The target is a Rib/alpha-like domain-containing protein from Ligilactobacillus salivarius, possibly one domain of it: GDVTVTYPDGSKDTIPGDKVVEGKSDADKNEPKVPGDKVKVDDPNKLTEDEKSEVVKAVEDANKDENGKSTLPDGTTVTVGDNGDVTVTYPDGSKDTIPGDKVVEGKTTTESENNEPKVPGDKVKVDDPNKLT

The starting design is a 64-residue minibinder: MKKLTQSLIVNKMIKAVEDGDVKKYNKYLEKLAKYAEENPKLAETIYGTVGKLIKEEVEKKLNQ

In silico complex, binder last:
Amino acid sequence: GDVTVTYPDGSKDTIPGDKVVEGKSDADKNEPKVPGDKVKVDDPNKLTEDEKSEVVKAVEDANKDENGKSTLPDGTTVTVGDNGDVTVTYPDGSKDTIPGDKVVEGKTTTESENNEPKVPGDKVKVDDPNKLT
Amino acid sequence: MKKLTQSLIVNKMIKAVEDGDVKKYNKYLEKLAKYAEENPKLAETIYGTVGKLIKEEVEKKLNQ
Repeated sequence: GDVTVTYPDGSKDTIPGDKVVEGKSDADKNEPKVPGDKVKVDDPNKLTEDEKSEVVKAVEDANKDENGKSTLPDGTTVTVGDNGDVTVTYPDGSKDTIPGDKVVEGKTTTESENNEPKVPGDKVKVDDPNKLT
Repeated sequence: MKKLTQSLIVNKMIKAVEDGDVKKYNKYLEKLAKYAEENPKLAETIYGTVGKLIKEEVEKKLNQ
């Protein structure tokens, strides 16, 4: 008989019974969890190295059991591309991908760029500046 | 207080390849070797997986 699968967002899918027994790769046996909170980044199409590290940590943390042990096969590697796309590469070389739009979201990009903002209540610069004005 | 996982090490190595930064690459390769020593059952998988991932990153760079 068919198998009905309910996903965490409440959506459902029906899998024919014979398809459930096929697909023996690590990617077919495993389903990486998506972090519940998106990582906020300056440009979701150009993640910095530190932002990619934050995404890796978020995905790893989402895939730990209550003891802090990974729920993915040992030797699994999580990598992050410039647009936030996550690739989960399993020990047998098979892969799952999490689209970046489920993992990262943009934050406002204009405020930190202006080192001399026109909004006076901001603590952008500390030292001093009597010099130029 | 930062703990480096296999994935973090690999992502740093990939960045080093992208930047052509041999010192950074060697630094994190050493960290990966230490990780593999601590997990000897996984060493062959770790090096195989990292080798493939690094090769793929180099190929993406060449195809840009």

The site spans a target helix (E49 to E60) and neighbouring strands and loops. The binder's first helix lies against the target's helix and T77–V80 strand, while its third reaches the target's D74, T89, P91 and K95. All structures and outcomes here are computed predictions, untested by experiment.

Each trial alters binder residues in the reference, the best design so far. Changes arrive together, so explanations are inferences.

Problem. Do M1→Q, K15→N and A43→R reduce the binder's affinity for the target?

Solution. No, predicted affinity increases, and this becomes the reference. In the first helix, N15 keeps the old packing against the target's E49 and adds a hydrogen bond to its K52, perhaps suiting that lysine better than another positive charge does. The binder's E18 gains a salt bridge to the same lysine, though S7 loses its hydrogen bond to the target's E60. Positions 1 and 43 make no lasting contact.

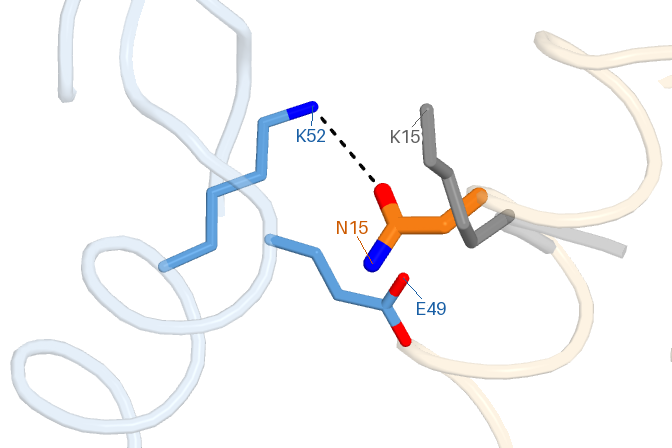
K15→N beside the target's E49 and K52, with the old side chain gray, the new one orange and target residues blue. In every panel, a dashed line is a polar contact in that particular model; the text goes by what most predictions agree on, which may be fewer bonds.

Problem. Do S7→N, V10→Y and E56→I make the binder stick better?

Solution. No, predicted binding is far worse, with no reliable placement, so the reference stays. S7 had hydrogen-bonded to the backbone of the target's V78, and V10 had rested on its T77. Larger side chains may crowd this strand. Isoleucine also cannot keep E56's salt bridge to the target's K95.

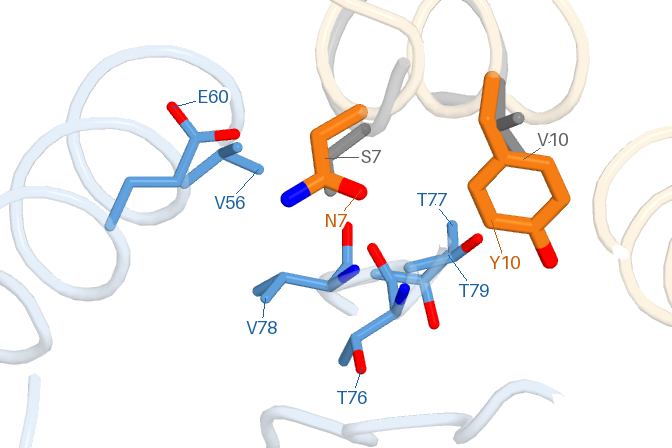
S7→N and V10→Y overlaid on the reference pose, near the target's E60, T77 and V78.

Problem. Could N15→Q, A36→V and K52→M give the binder a tighter hold?

Solution. Yes, the modelled hold is tighter, and all three carry forward. Q15 offers a longer amide to the same target partners, E49 and K52. The binder's third-helix M52 now grazes the target's T89, G93 and K95, while V36 stays off the interface. The binder's D19 also ceases to sit near the target's E49, possibly easing repulsion.

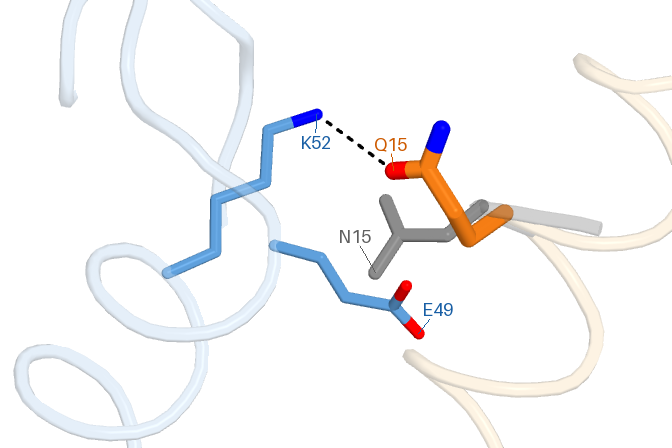
N15→Q with the target's E49 and K52.

Problem. Do L8→V, V10→I and L53→W weaken binding?

Solution. Yes, predicted affinity falls sharply, and the changes are dropped. L8 had lain across S53, V56 and K57 of the target's helix, whereas the shorter valine only brushes V56. I10 preserves packing on the target's T77, but the bulky W53 loses it. Lost packing on both the helix and the strand probably contributes.

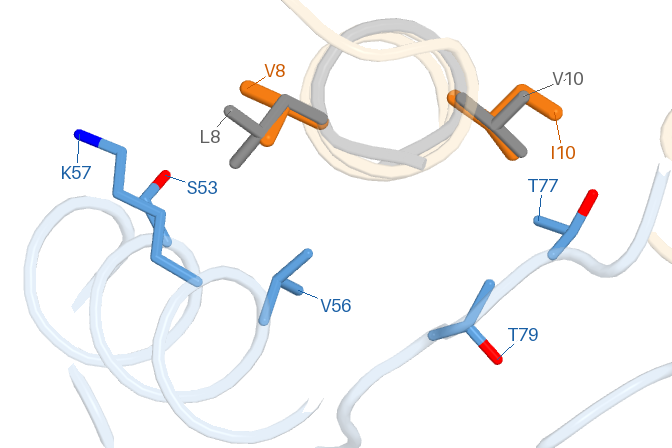
L8→V and V10→I with the target's S53, V56, K57, T77 and T79.

Problem. Do Q6→H, K12→L, T45→L and L53→R improve binding?

Solution. No, the prediction is much worse and the pose uncertain, so none is kept. Leucine cannot reproduce K12's salt bridge to the target's E49, and arginine puts a charge where L53 packed on its T77. Q6's hydrogen bonds to the target's G75 and T77, and T45's packing on its G75 and P91, are also at risk.

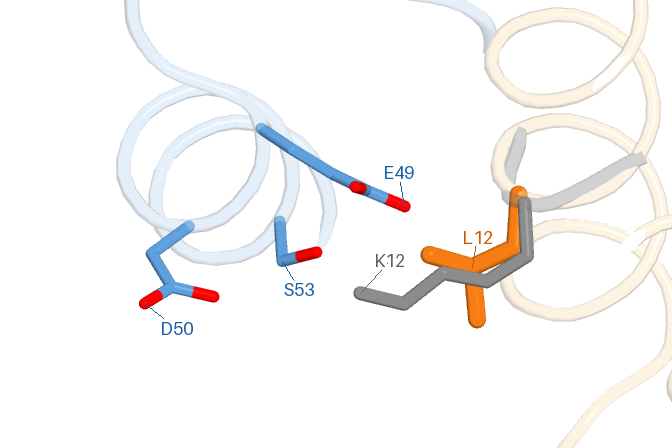
K12→L overlaid on the reference pose, near the target's E49, D50 and S53.

Problem. Could Q6→L, I14→K, E30→M and T49→V tighten the hold?

Solution. No, the expected hold stays similar, and the reference stands. L6 gives up glutamine's hydrogen bonds but still rests on the target's G75. V49, with a methyl replacing threonine's hydroxyl, packs against the target's P91 as well as T89. K14 keeps the contact with the target's T79, and M30 makes none. Gains and losses may cancel.

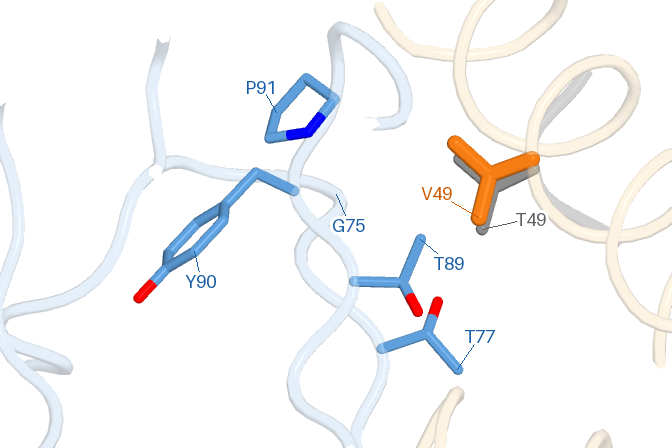
T49→V near the target's T77, T89, Y90 and P91.

Problem. Do Q6→R, L8→E and E56→D lower affinity?

Solution. No, computed affinity seems steady, and the reference is unchanged. R6 still reaches the target's G75 and T77, and hydrogen-bonds to its T76 backbone. E8 packs on the target's V56 and K57 while hydrogen-bonding to S53, so a polar side chain can apparently do leucine's job. The shorter D56 scarcely reaches the target's K95.

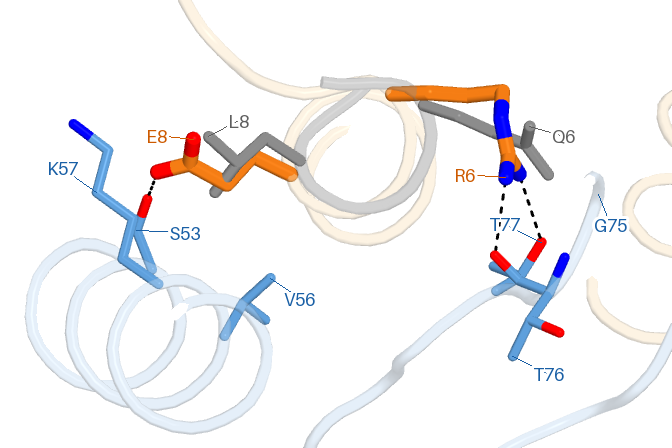
L8→E and Q6→R with the target's S53, V56, K57 and G75–T77.

Problem. Do L8→R, E18→S and K24→L help the binder stick?

Solution. No, predicted binding is far worse, and the variant is discarded. The pose shifts, and R8 trades leucine's packing for a salt bridge to the target's E60. In the second helix, L24 loses lysine's salt bridge to the target's E49. S18 no longer puts a negative charge near the target's D82, but any relief seems outweighed.

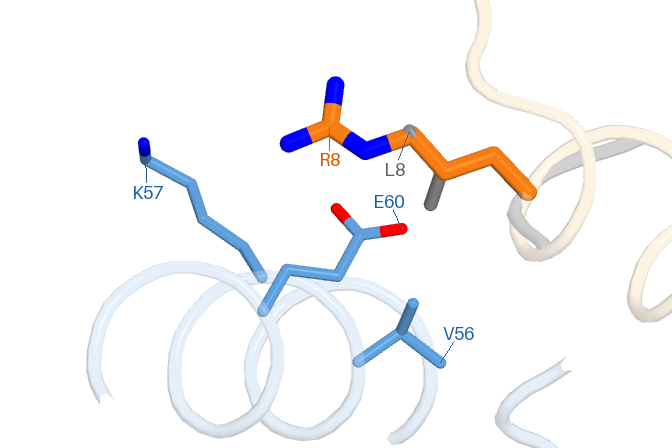
L8→R near the target's V56, K57 and E60, with the old binder laid onto the new pose.

Problem. Could V10→Y, K12→Q and M52→T strengthen the grip?

Solution. No, the modelled grip is much looser, with no trustworthy pose, so the reference remains. Tyrosine may again be too large against the target's T77, and neutral glutamine cannot form K12's salt bridge to its E49. The binder's M52 had made only glancing contact.

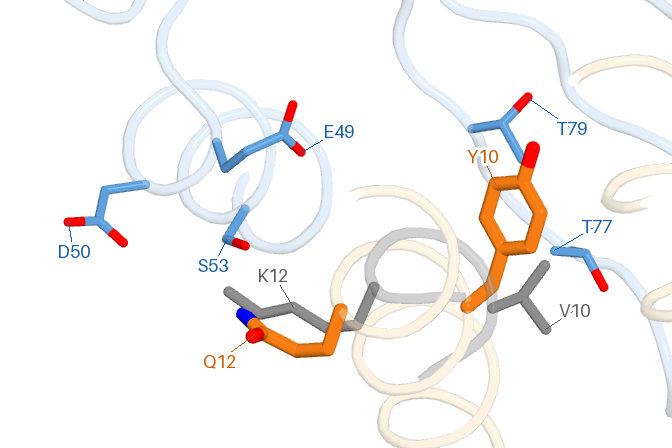
V10→Y and K12→Q near the target's E49, S53, T77 and T79.

Problem. Do S7→D, L42→V and M52→F reduce affinity?

Solution. Yes, predicted affinity drops steeply, the placement is uncertain, and nothing carries forward. Aspartate brings a negative charge near the target's E60 and V78 backbone, where serine's small hydroxyl had fitted. Valine may also fall short of the target's D74, which L42 touched, and F52 adds bulk at the interface's edge.

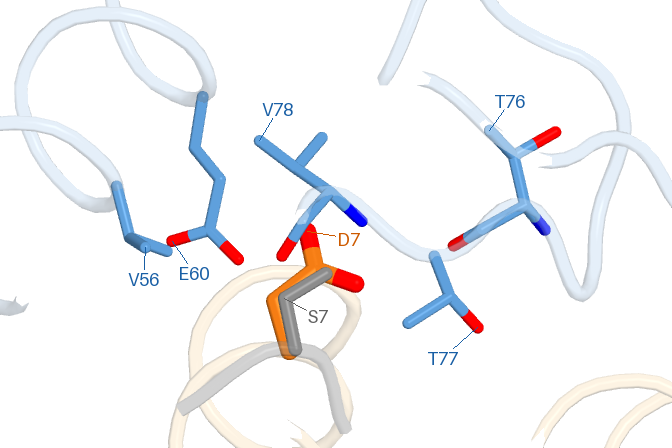
S7→D overlaid on the reference pose, near the target's E60, T77 and V78.

Problem. Do T5→S, Q6→L, T49→V and K55→M make the binder stick better?

Solution. Yes, predicted binding improves, giving a new reference. S5, just before the first helix, loses its packing on the target's E60 but keeps the hydrogen bond. L6 rests on the target's G75, V49 extends its packing to the target's P91, and M55 makes no lasting contact. Q6→L and T49→V earlier brought no net gain with other companions, and the contacts do not explain the difference.

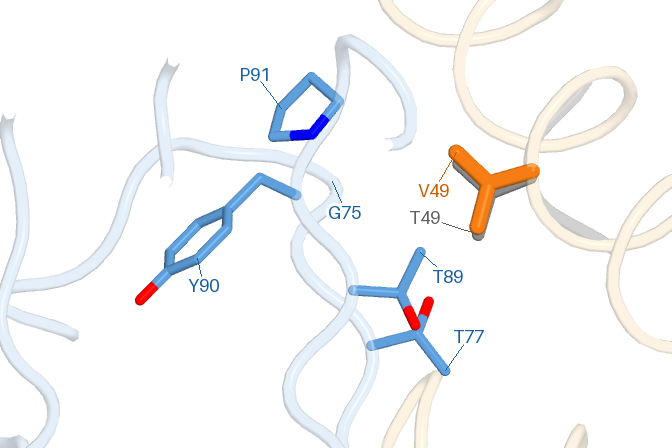
T49→V with the target's G75, T77 and T89–P91.

Problem. Could K2→E, L6→F, L42→F and V49→G secure a tighter hold?

Solution. No, the expected hold is far looser, and these are set aside. F6 moves from the target's G75 to its T76 and T77, and F42 loses touch with its D74. G49 has no side chain to cover the target's T89 and P91, and glycine may also loosen the third helix. Position 2 stays out of contact.

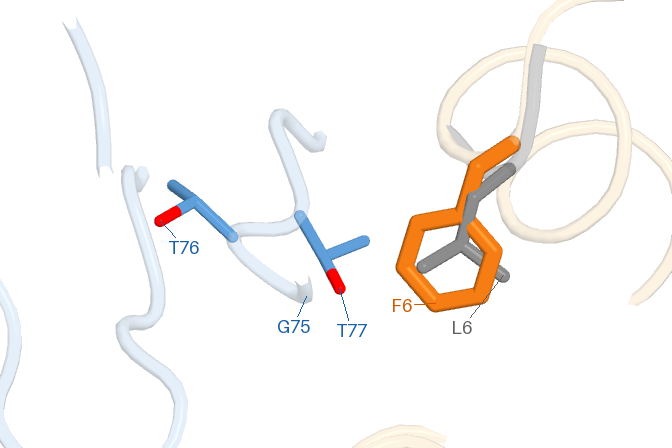
L6→F near the target's G75–T77, with the old binder laid onto the new pose.

Problem. Do I14→L, V17→I and G48→K cost affinity?

Solution. No, predicted affinity holds about level, and the reference stays. L14 packs on the target's T79 as isoleucine did, while positions 17 and 48 have no lasting target contact before or after.

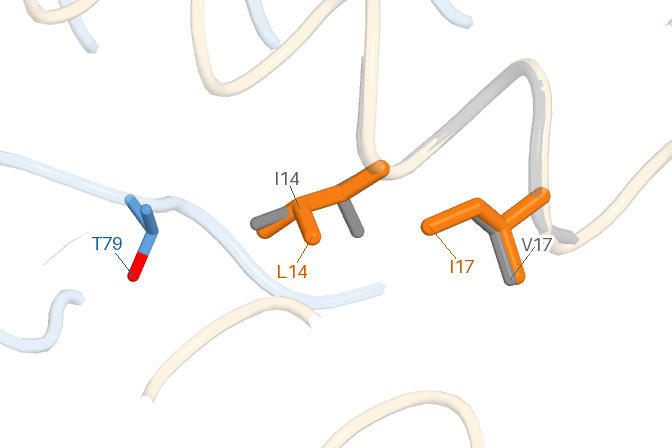
I14→L and V17→I with the target's T79.

Problem. Do S7→E, Q15→K and M52→P improve binding?

Solution. No, the prediction is much worse, without a dependable pose, so all are dropped. Glutamate, like asparagine and aspartate, may be too large for serine's place against the target's V78. K15 returns a positive charge near the target's K52, and proline probably disrupts the binder's third helix.

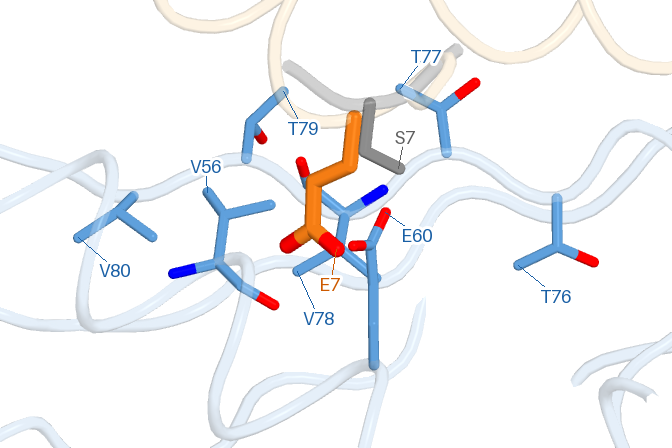
S7→E overlaid on the reference pose, near the target's E60 and T76–V80.

Problem. Could I14→K, Q15→N and T45→G tighten the grip?

Solution. No, the modelled grip is far looser, and the reference stands. K14 still packs on the target's T79, N15 shifts its hydrogen bond from the target's K52 to E49, and G45 loses contact with the target's P91. K14 and N15 were tolerated earlier, which casts suspicion on the glycine without isolating it.

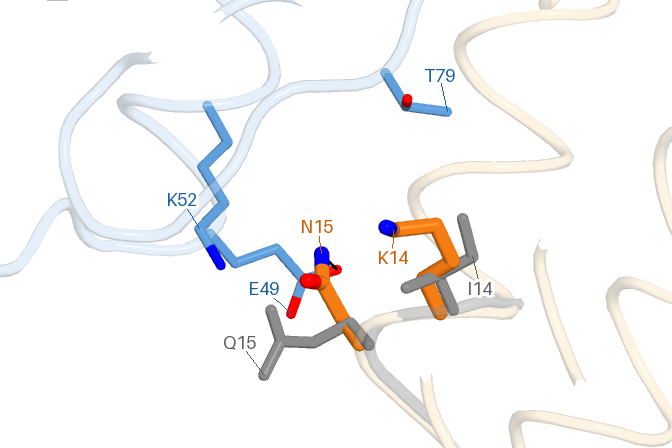
Q15→N and I14→K with the target's E49, K52 and T79.

Problem. Do L6→V, E18→D, L42→R and E56→Y weaken binding?

Solution. Yes, predicted affinity falls greatly, with no reliable pose, and none is kept. The shorter V6 and D18 may miss the target's G75 and K52, respectively. R42 replaces leucine's packing on the target's D74 with a long charged group, and tyrosine cannot form E56's salt bridge to its K95.

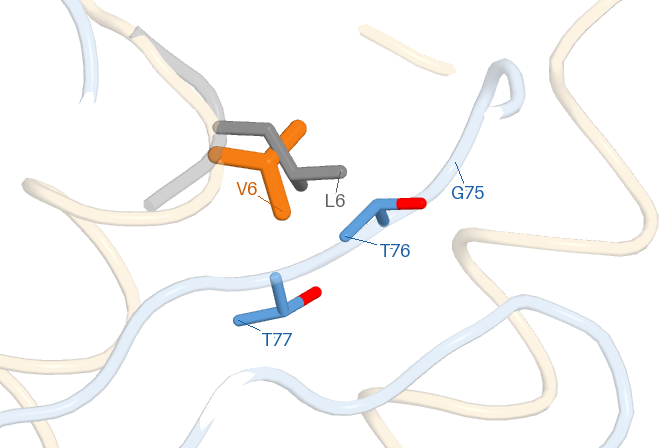
L6→V overlaid on the reference pose, near the target's G75–T77.

The best design comes from the eleventh trial, and its confidently modelled interface is predicted to bind far better than the start: QKKLSLSLIVNKMIQAVEDGDVKKYNKYLEKLAKYVEENPKLRETIYGVVGMLIMEEVEKKLNQ

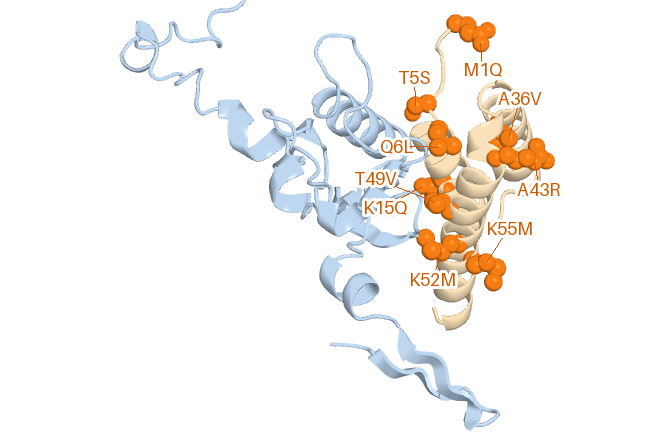
The final complex, with the target pale blue, the binder pale orange and side chains differing from the start as orange spheres.

The predictions favor a first helix fitted closely to the target's T77–V80 strand, with a small S7, a compact V10 and the never-varied N11 hydrogen-bonding to the backbone. Binder position 8 seems to need packing on the target's V56 and K57, which leucine or glutamate supplies. Positive K12 and K24 suit the target's E49, while an amide at 15 and glutamate at 18 suit its K52. On the third helix, modest side chains (L42, T45, V49 and L53) cover the target's D74, P91, T89 and T77, with an acid at 56 facing its K95.

Although no change was tested alone, the predictions argue against enlarging S7, removing the charge at 12 or 24, placing aromatics at 10, 42 or 53, and putting glycine or proline on the third helix's binding face.